The target is a Bet v I/Major latex protein domain-containing protein from Pentapetalae.

Target sequence: MGVVTYSQEFTCAVAPSRMFKALILDSHNIIPKIVPGGIKSVEFIEGDGGVGSIKQTNFGESAHIKYTKHKIDALDVENFYCKYTLIESDIKFDKIKFIVYEVKFASANDGCVCKMTSEYHVEEGAELKEDDIKQGKDRAMGLFKTVEEYLLANPVVCA

Starting binder sequence: SKEELKKRLRAFFKEVVEEFIEKNGGELTASDVADAADRADEYAEENFGSLLSNHEIFRVMYDYFKENYPDSNAALRLLIYFLNGPFL

This is the structural model for those sequences.
């Protein structure tokens, strides 16, 4: 049984608490405001954002995927850490059982560093390699930078 | 009709995919899948404007890979390419 892992780090000029709040804790309020054409809504369809909660992202008309659902597996607000699993999308996952994500923010210089890890749990016979996964990483970078720019321009948001 | 546009898109995508396979000696890499998908998006925009949604364009490509390359990871690589990753 295959598990393929990919890790990536981003840095920015915004404090880790603000980035973590915008991307993780308060994403349902913040993200649709920042990217209204790309993200139609973010909703907790179960729970209030704690462990066991299910967060549904509904994408706008420009997206190729209509929605995703993630389950919060672990949340450590004090250490800016979240682990969550992609459990559903409008597209049936061929050869992928599920994808587990981990994000951890830490202070770096006058801003933060974010380490992201993706674990692709694939069915037997799916020969997925790390290089196959990194082709899709630019979307996470784009969102991260967009949030950074917004928070720099709006100092009271997520303060 | 949308069905006619989808047939045209599928035919274009087939040509692009076969071009990459011929160029690479019979293999379709993850980079080739991403490039082919970008070409299909561009083709649809240039020739159909907004008549097909990006979701409909994705389905044409995904179904093409599932039907014609069922034993390869091409469809999986296409899906991964369009997932928004860890934050959403």
């Amino acid at each position: 049984m295959g598990v393929v892992t990919y890790s990536q780090e981003f840095t920015c000029a915004v404090a880790p608490s603000r980035m973590f709040k915008a991307l993780i804790l308060d994403s349902h309020n913040i993200i649709p405001k920042i990217v209204p054409g790309g993200i139609k809504s973010v909703e907790f369809i179960e729970g209030d954002g704690g462990v066991g909660s299910i967060k549904q992202t509904n994408f706008g008309e420009s997206a190729h995927i209509k929605y995703t659902k993630h389950k919060i597996d672990a949340l450590d607000v004090e250490n800016f850490y979240c682990k969550y699993t992609l459990i559903e999308s409008d597209i049936k996952f061929d050869k992928i059982k599920f994808i587990v994500y981990e994000v951890k923010f830490a202070s770096a210089n006058d801003g933060c560093v974010c380490k992201m890890t993706s674990e692709y749990h694939v069915e037997e016979g799916a020969e997925l390699k790390e290089d196959d996964i990194k082709q899709g990483k630019d979307r996470a970078m784009g969102l991260f930078k967009t949030v950074e720019e917004y928070l720099l321009a709006n100092p009271v948001v997520c303060a | 009709s949308k069905e006619e546009l989808k047939k045209r898109l599928r035919a274009f995508f087939k040509e692009v995919v076969e071009e990459f396979i011929e160029k690479n000696g019979g293999e379709l890499t993850a980079s080739d899948v991403a490039d082919a998908a970008d070409r299909a998006d561009e083709y649809a925009e240039e020739n159909f404007g907004s008549l097909l949604s990006n979701h409909e364009i994705f389905r044409v490509m995904y179904d093409y890979f599932k039907e014609n390359y069922p034993d390869s990871n091409a469809a999986l690589r296409l899906l991964i390419y369009f997932l928004n990753g860890p934050f959403l």

All structures here are computed rather than measured, so read every effect on binding as a prediction.

The first variant combines Asn54Gly, in the binder's third helix, with Pro86Glu, at the end of its fourth, and is predicted to be beneficial. Asn54 lay against target Ser62 and His64, whereas Gly54 forms a backbone-to-backbone hydrogen bond with target Glu61. Pro86 touched target Tyr101, Met116 and Ala140 and bonded through its backbone to Tyr84, whereas Glu86 rests on target Phe59. Glycine may let the backbones approach more closely, but neither change can be credited alone. Both are carried forward as the baseline, the best design so far.

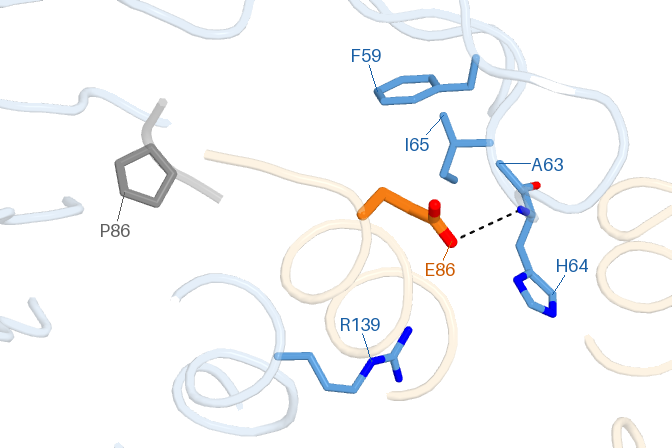
Pro86Glu near target Phe59, His64 and Ile65, with the old binder laid onto the new pose, the old side chain gray, the new one orange and target residues blue. Throughout, dashed lines are the polar contacts of just the one model drawn; the description keeps to bonds found in a majority of the models.

Asn84Trp, in the fourth helix, is predicted to be neutral. Asn84 hydrogen-bonds to target Tyr120 and the backbone of Ile133 and Gln135, while tryptophan only grazes target Ala140. The contacts do not explain why losing this polar network costs so little. The baseline keeps asparagine.

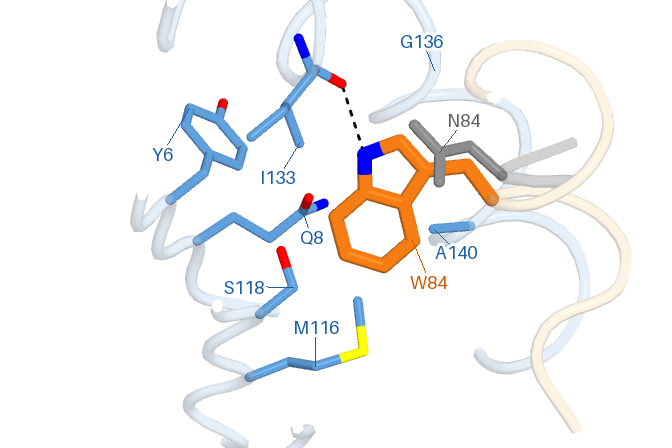
Asn84Trp near target Met116, Ile133, Gly136 and Ala140.

For Ile80Val, in the same helix, the predicted effect is also neutral. Ile80 sits among target Ile96, Tyr120, Leu128 and Ile133. The shorter valine loses Ile96, which binder Leu79 picks up, so this hydrophobic patch seems to tolerate a small trim. Isoleucine stays.

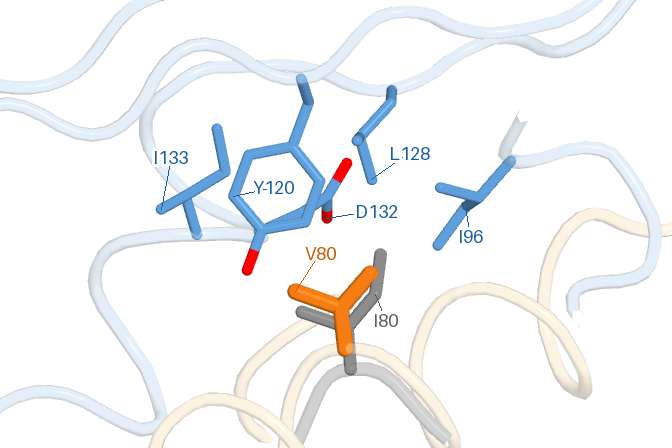
Ile80Val near target Ile96, Tyr120, Leu128 and Ile133.

The next variant pairs Ala30Arg, in the second helix, with Leu76Arg, in the fourth, and its predicted effect is negative. Ala30 fits against target Asp132 and Gln135, while Arg30 brings its charge close to the like charge of target Lys129. Arg76 gains a salt bridge to target Asp94 and a hydrogen bond to the Glu127 backbone, but gives up leucine's packing on Lys95 and Leu128. Either change could be responsible, and neither is kept.

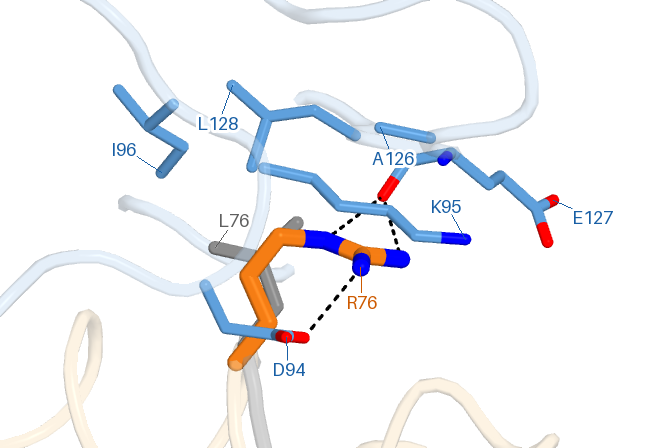
Leu76Arg near target Asp94, Lys95, Ile96, Glu127 and Leu128.

Leu88Gln, at the binder's C terminus, is predicted to be neutral. Leucine only brushes target His70 and Tyr84, and glutamine is just as loosely placed by Tyr84 and Met116. With little packing to lose, polarity probably matters little here. The baseline is unchanged.

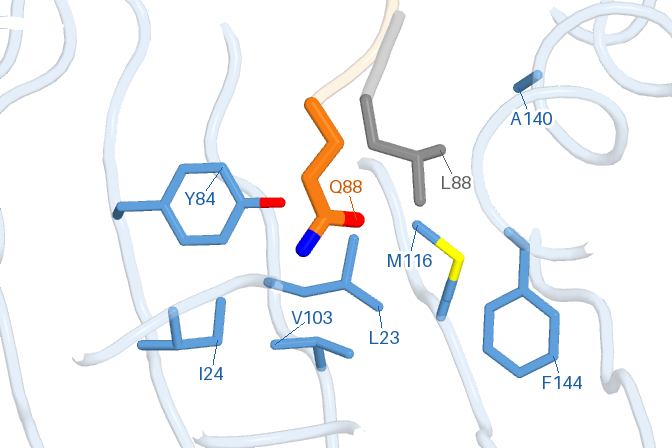
Leu88Gln near target Leu23, Tyr84 and Met116.

Phe87Ser, in the tail after the fourth helix, is predicted to be beneficial. The phenylalanine ring lay on target Phe59 and Leu143, while serine makes only glancing contact with Phe59 and Ala140. Next door, binder Glu86 now packs against target His64 and hydrogen-bonds to the Ile65 backbone. Binder His55 also exchanges a bond to target Asp90 for one to the His64 backbone. Removing the ring may free the end of the helix to settle against this target loop. Ser87 joins the baseline.

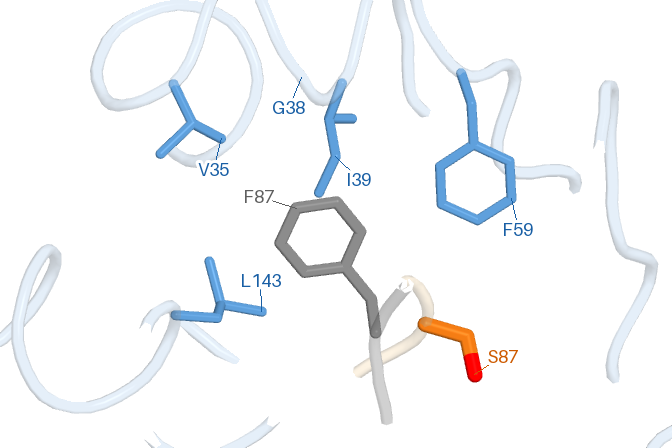
Phe87Ser near target Ile39, Phe59 and Leu143.

Together, Arg77Ile and Ile80Leu in the fourth helix have a neutral predicted effect. Ile77 still touches target Asp132 but cannot form arginine's salt bridge. Leu80 retains target Ile96, Tyr120 and Leu128 while losing Ile133. The salt bridge appears dispensable, at least in this pairing. Neither change is adopted.

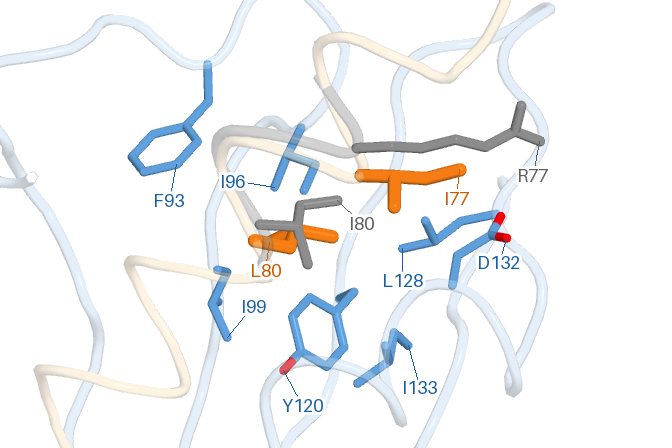
Arg77Ile and Ile80Leu near target Ile96, Tyr120, Leu128 and Asp132.

A variant with Leu83Ile, in the fourth helix, and Leu88Asn, at the terminus, is likewise predicted to be neutral. Position 83 keeps target Phe93 and trades Leu86 for Ile65, one hydrophobic partner for another. Asn88 replaces leucine's faint contacts with a backbone hydrogen bond to target Tyr84, and binder Ser87 gains a bond to target Thr68. These additions bring no evident net advantage, and the baseline stands.

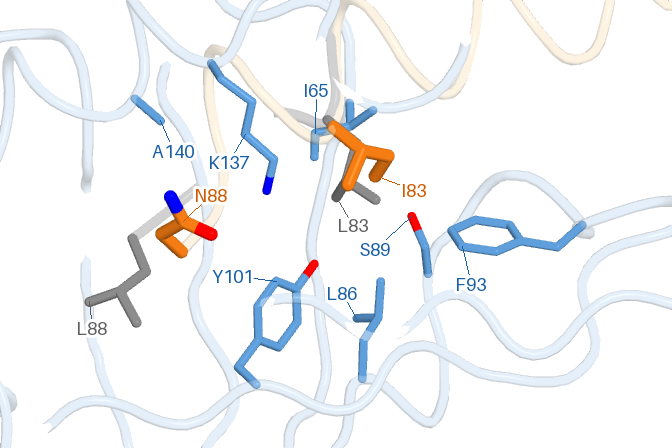
Leu83Ile and Leu88Asn near target Ile65, Leu86, Phe93 and Ala140.

Glu15Ser, in the first helix, leaves predicted binding essentially unchanged. Neither side chain makes steady contact with the target, so the position probably has little influence on recognition. Glutamate remains.

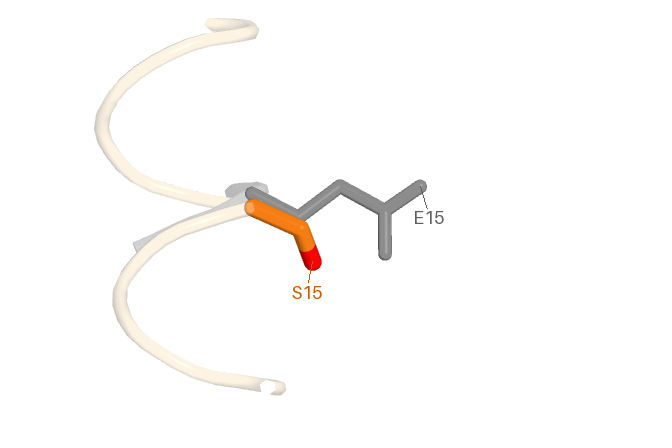
Glu15Ser, with no target residue close enough to be drawn.

Leu76Lys is predicted to be deleterious. Lysine preserves leucine's contacts with target Ile96 and Leu128 and adds a hydrogen bond to the Glu127 backbone. However, it no longer packs against target Lys95, and binder Asn73 loses its hydrogen bond to that residue. A positive charge may sit poorly beside Lys95, which would also fit the earlier variant containing Arg76. Leucine is retained.

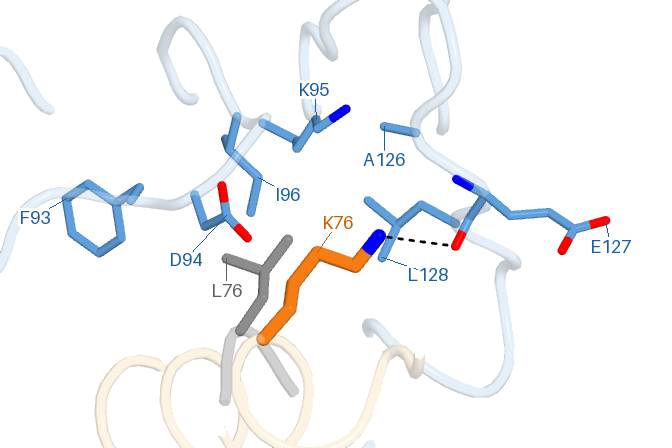
Leu76Lys near target Lys95, Ile96, Glu127 and Leu128.

With Ala30Lys, the predicted effect is strongly negative. Lysine forms a salt bridge to target Asp131 but loses alanine's fit against Asp132 and Gln135. Binder Ile80 also loses target Ile133, and binder Asn84 loses its bond to the Gln135 backbone. The long side chain may disturb how this stretch of target seats against the binder, at a cost that charge pairing cannot repay. The change is discarded.

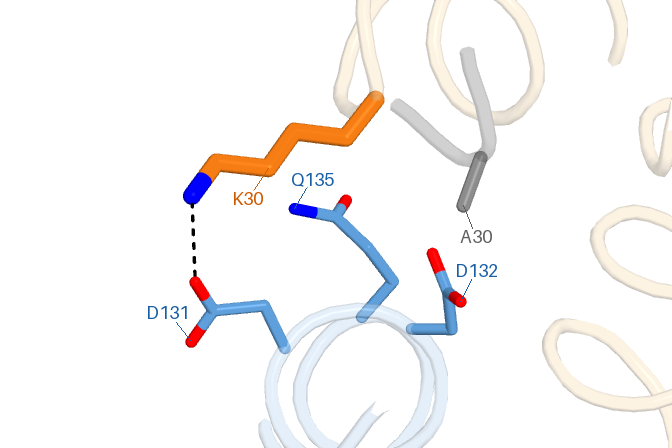
Ala30Lys near target Asp131, Asp132 and Gln135.

Ala30Glu is predicted to be deleterious, though less severely. Glutamate loses alanine's contact with target Gln135 and presses against Asp131 and Asp132, where like charges should repel. Since both charge signs fare poorly at position 30, size is the likelier common cause. Alanine stays in the baseline.

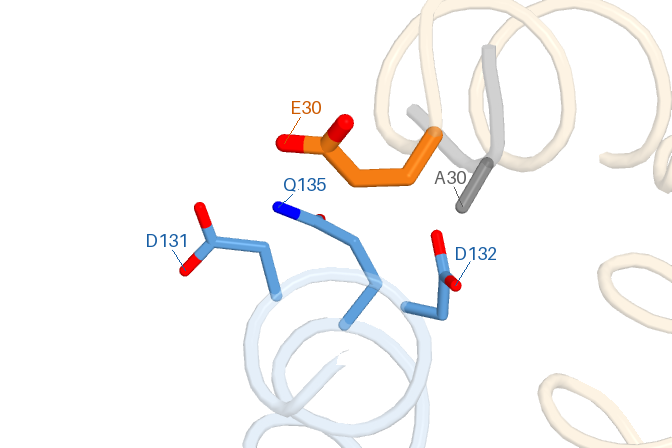
Ala30Glu near target Asp131, Asp132 and Gln135.

Combining Asn73Gly and Ile80Thr, both in the fourth helix, gives a negative predicted effect. Glycine removes the hydrogen bond to target Lys95 and may loosen the start of the helix. Threonine touches the same target residues as valine did, Tyr120, Leu128 and Ile133, but brings a hydroxyl into largely nonpolar surroundings. Valine's neutral result suggests that shortening position 80 is not enough to explain the loss, but either the hydroxyl or the glycine could be. Both changes are dropped.

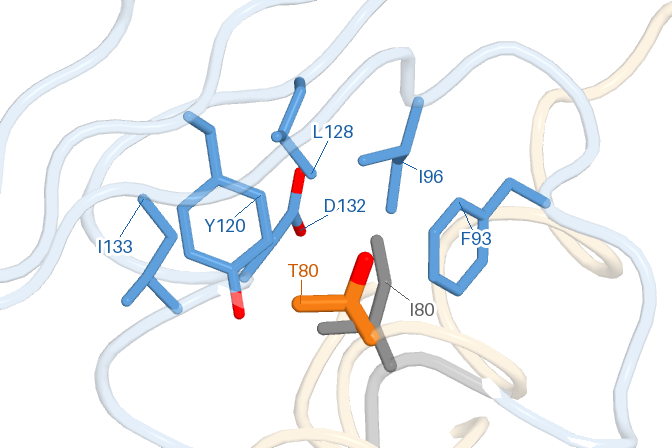
Ile80Thr near target Ile96, Tyr120, Leu128 and Ile133.

Glu86Asn is predicted to be deleterious. In the baseline, Glu86 lies against target Ala63 and His64, hydrogen-bonding to the His64 side chain and to the backbone of His64 and Ile65. Asparagine loses these interactions and rests on target Phe59. Being shorter and uncharged, it probably cannot grip the loop as the carboxylate does. Glutamate is kept.

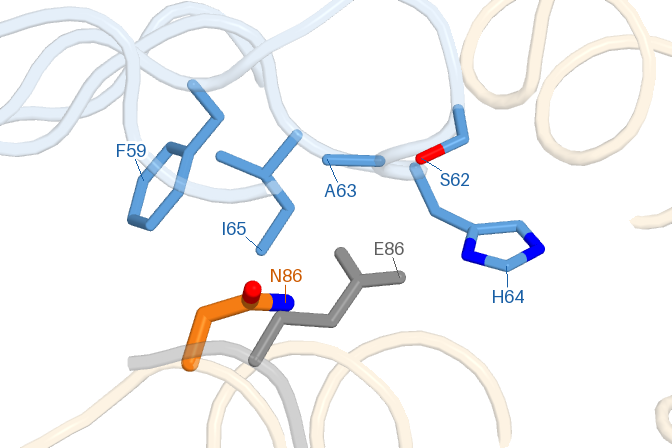
Glu86Asn near target Phe59, Ala63, His64 and Ile65.

For Leu76Glu, the predicted effect is neutral. Glutamate loses leucine's packing on target Ile96 and Leu128 and approaches the like charge of Asp94, but stays against Lys95. Binder Ser72 gains a backbone hydrogen bond to that lysine, and binder Asn73 now touches target Leu128, which may compensate. Position 76 thus seems to tolerate negative charge better than positive. The baseline retains leucine.

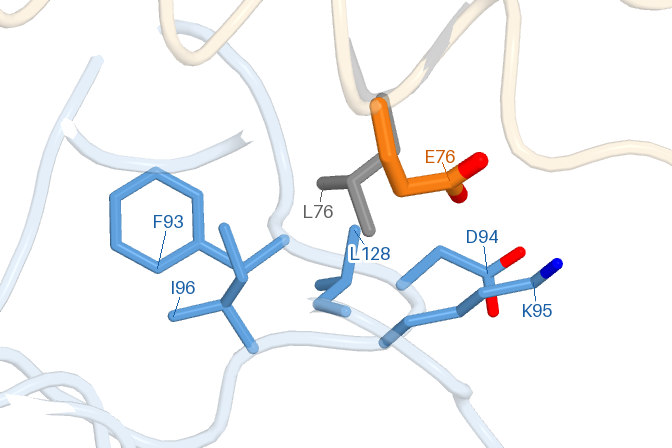
Leu76Glu near target Asp94, Lys95, Ile96 and Leu128.

Arg59Asn, in the third helix, has a negative predicted effect. Arginine only skims target Ile91, and asparagine makes no steady contact. Binder His55 loses its bond to the target His64 backbone, but that also happens in the neutral Leu76Glu variant, so the contacts leave the result unexplained. Arginine stays.

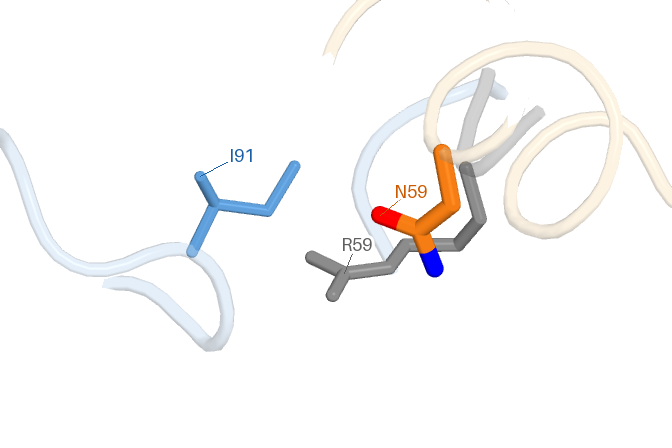
Arg59Asn near target Ile91.

Asp38Tyr, in the second helix, is predicted to be deleterious. Asp38 forms a salt bridge with target Arg139, whereas tyrosine finds no steady partner. Losing that charge pair without gaining any packing from the ring is the likely cause. The change is not carried forward.

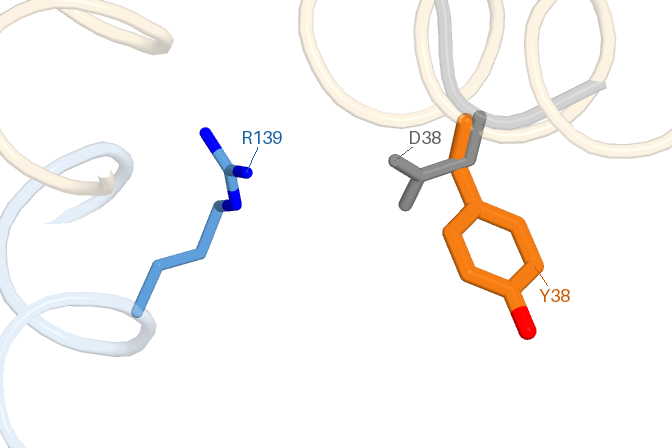
Asp38Tyr near target Arg139.

The best design overall carries Asn54Gly, Pro86Glu and Phe87Ser. It is predicted to be far better than the starting binder, and its interface is modeled with confidence.

Final binder sequence: SKEELKKRLRAFFKEVVEEFIEKNGGELTASDVADAADRADEYAEENFGSLLSGHEIFRVMYDYFKENYPDSNAALRLLIYFLNGESL

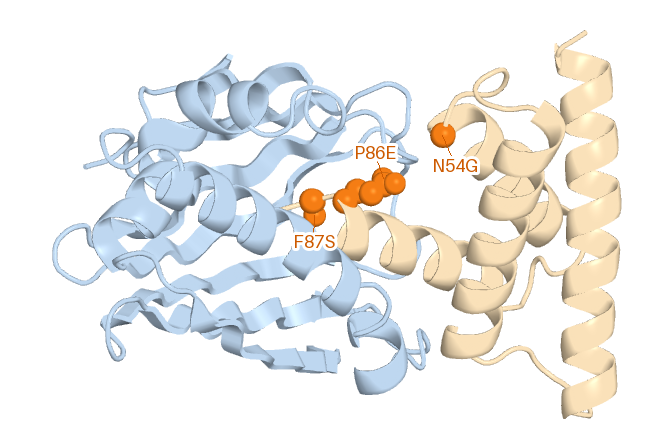
The final complex, with the target pale blue, the binder pale orange and side chains that differ from the start shown as orange spheres.

Against this target, the predictions favor a hydrophobic face on the fourth helix with polar anchors around it. Binder Leu76, Leu79, Ile80 and Leu83 cover a patch that includes target Phe93, Ile96, Tyr120 and Leu128. Similar aliphatic side chains are tolerated at 80 and 83, and glutamate at 76. The target loop around His64 is met by binder Asp41, Gly54, His55, Phe58 and Glu86. Here the predictions favor glutamate at 86, with a small serine beside it at 87.

On the second helix, they favor alanine at 30, against target Asp132 and Gln135, and aspartate at 38, paired with target Arg139. Binder Arg59 is worth keeping although its role is unclear, while positions 15 and 88 appear permissive. The choices to avoid are long charged side chains at 30, positive charge at 76, tyrosine at 38, asparagine at 59 or 86, and Gly73 combined with Thr80. A new salt bridge or hydrogen bond does not by itself improve predicted binding, particularly when it displaces a close fit already in place.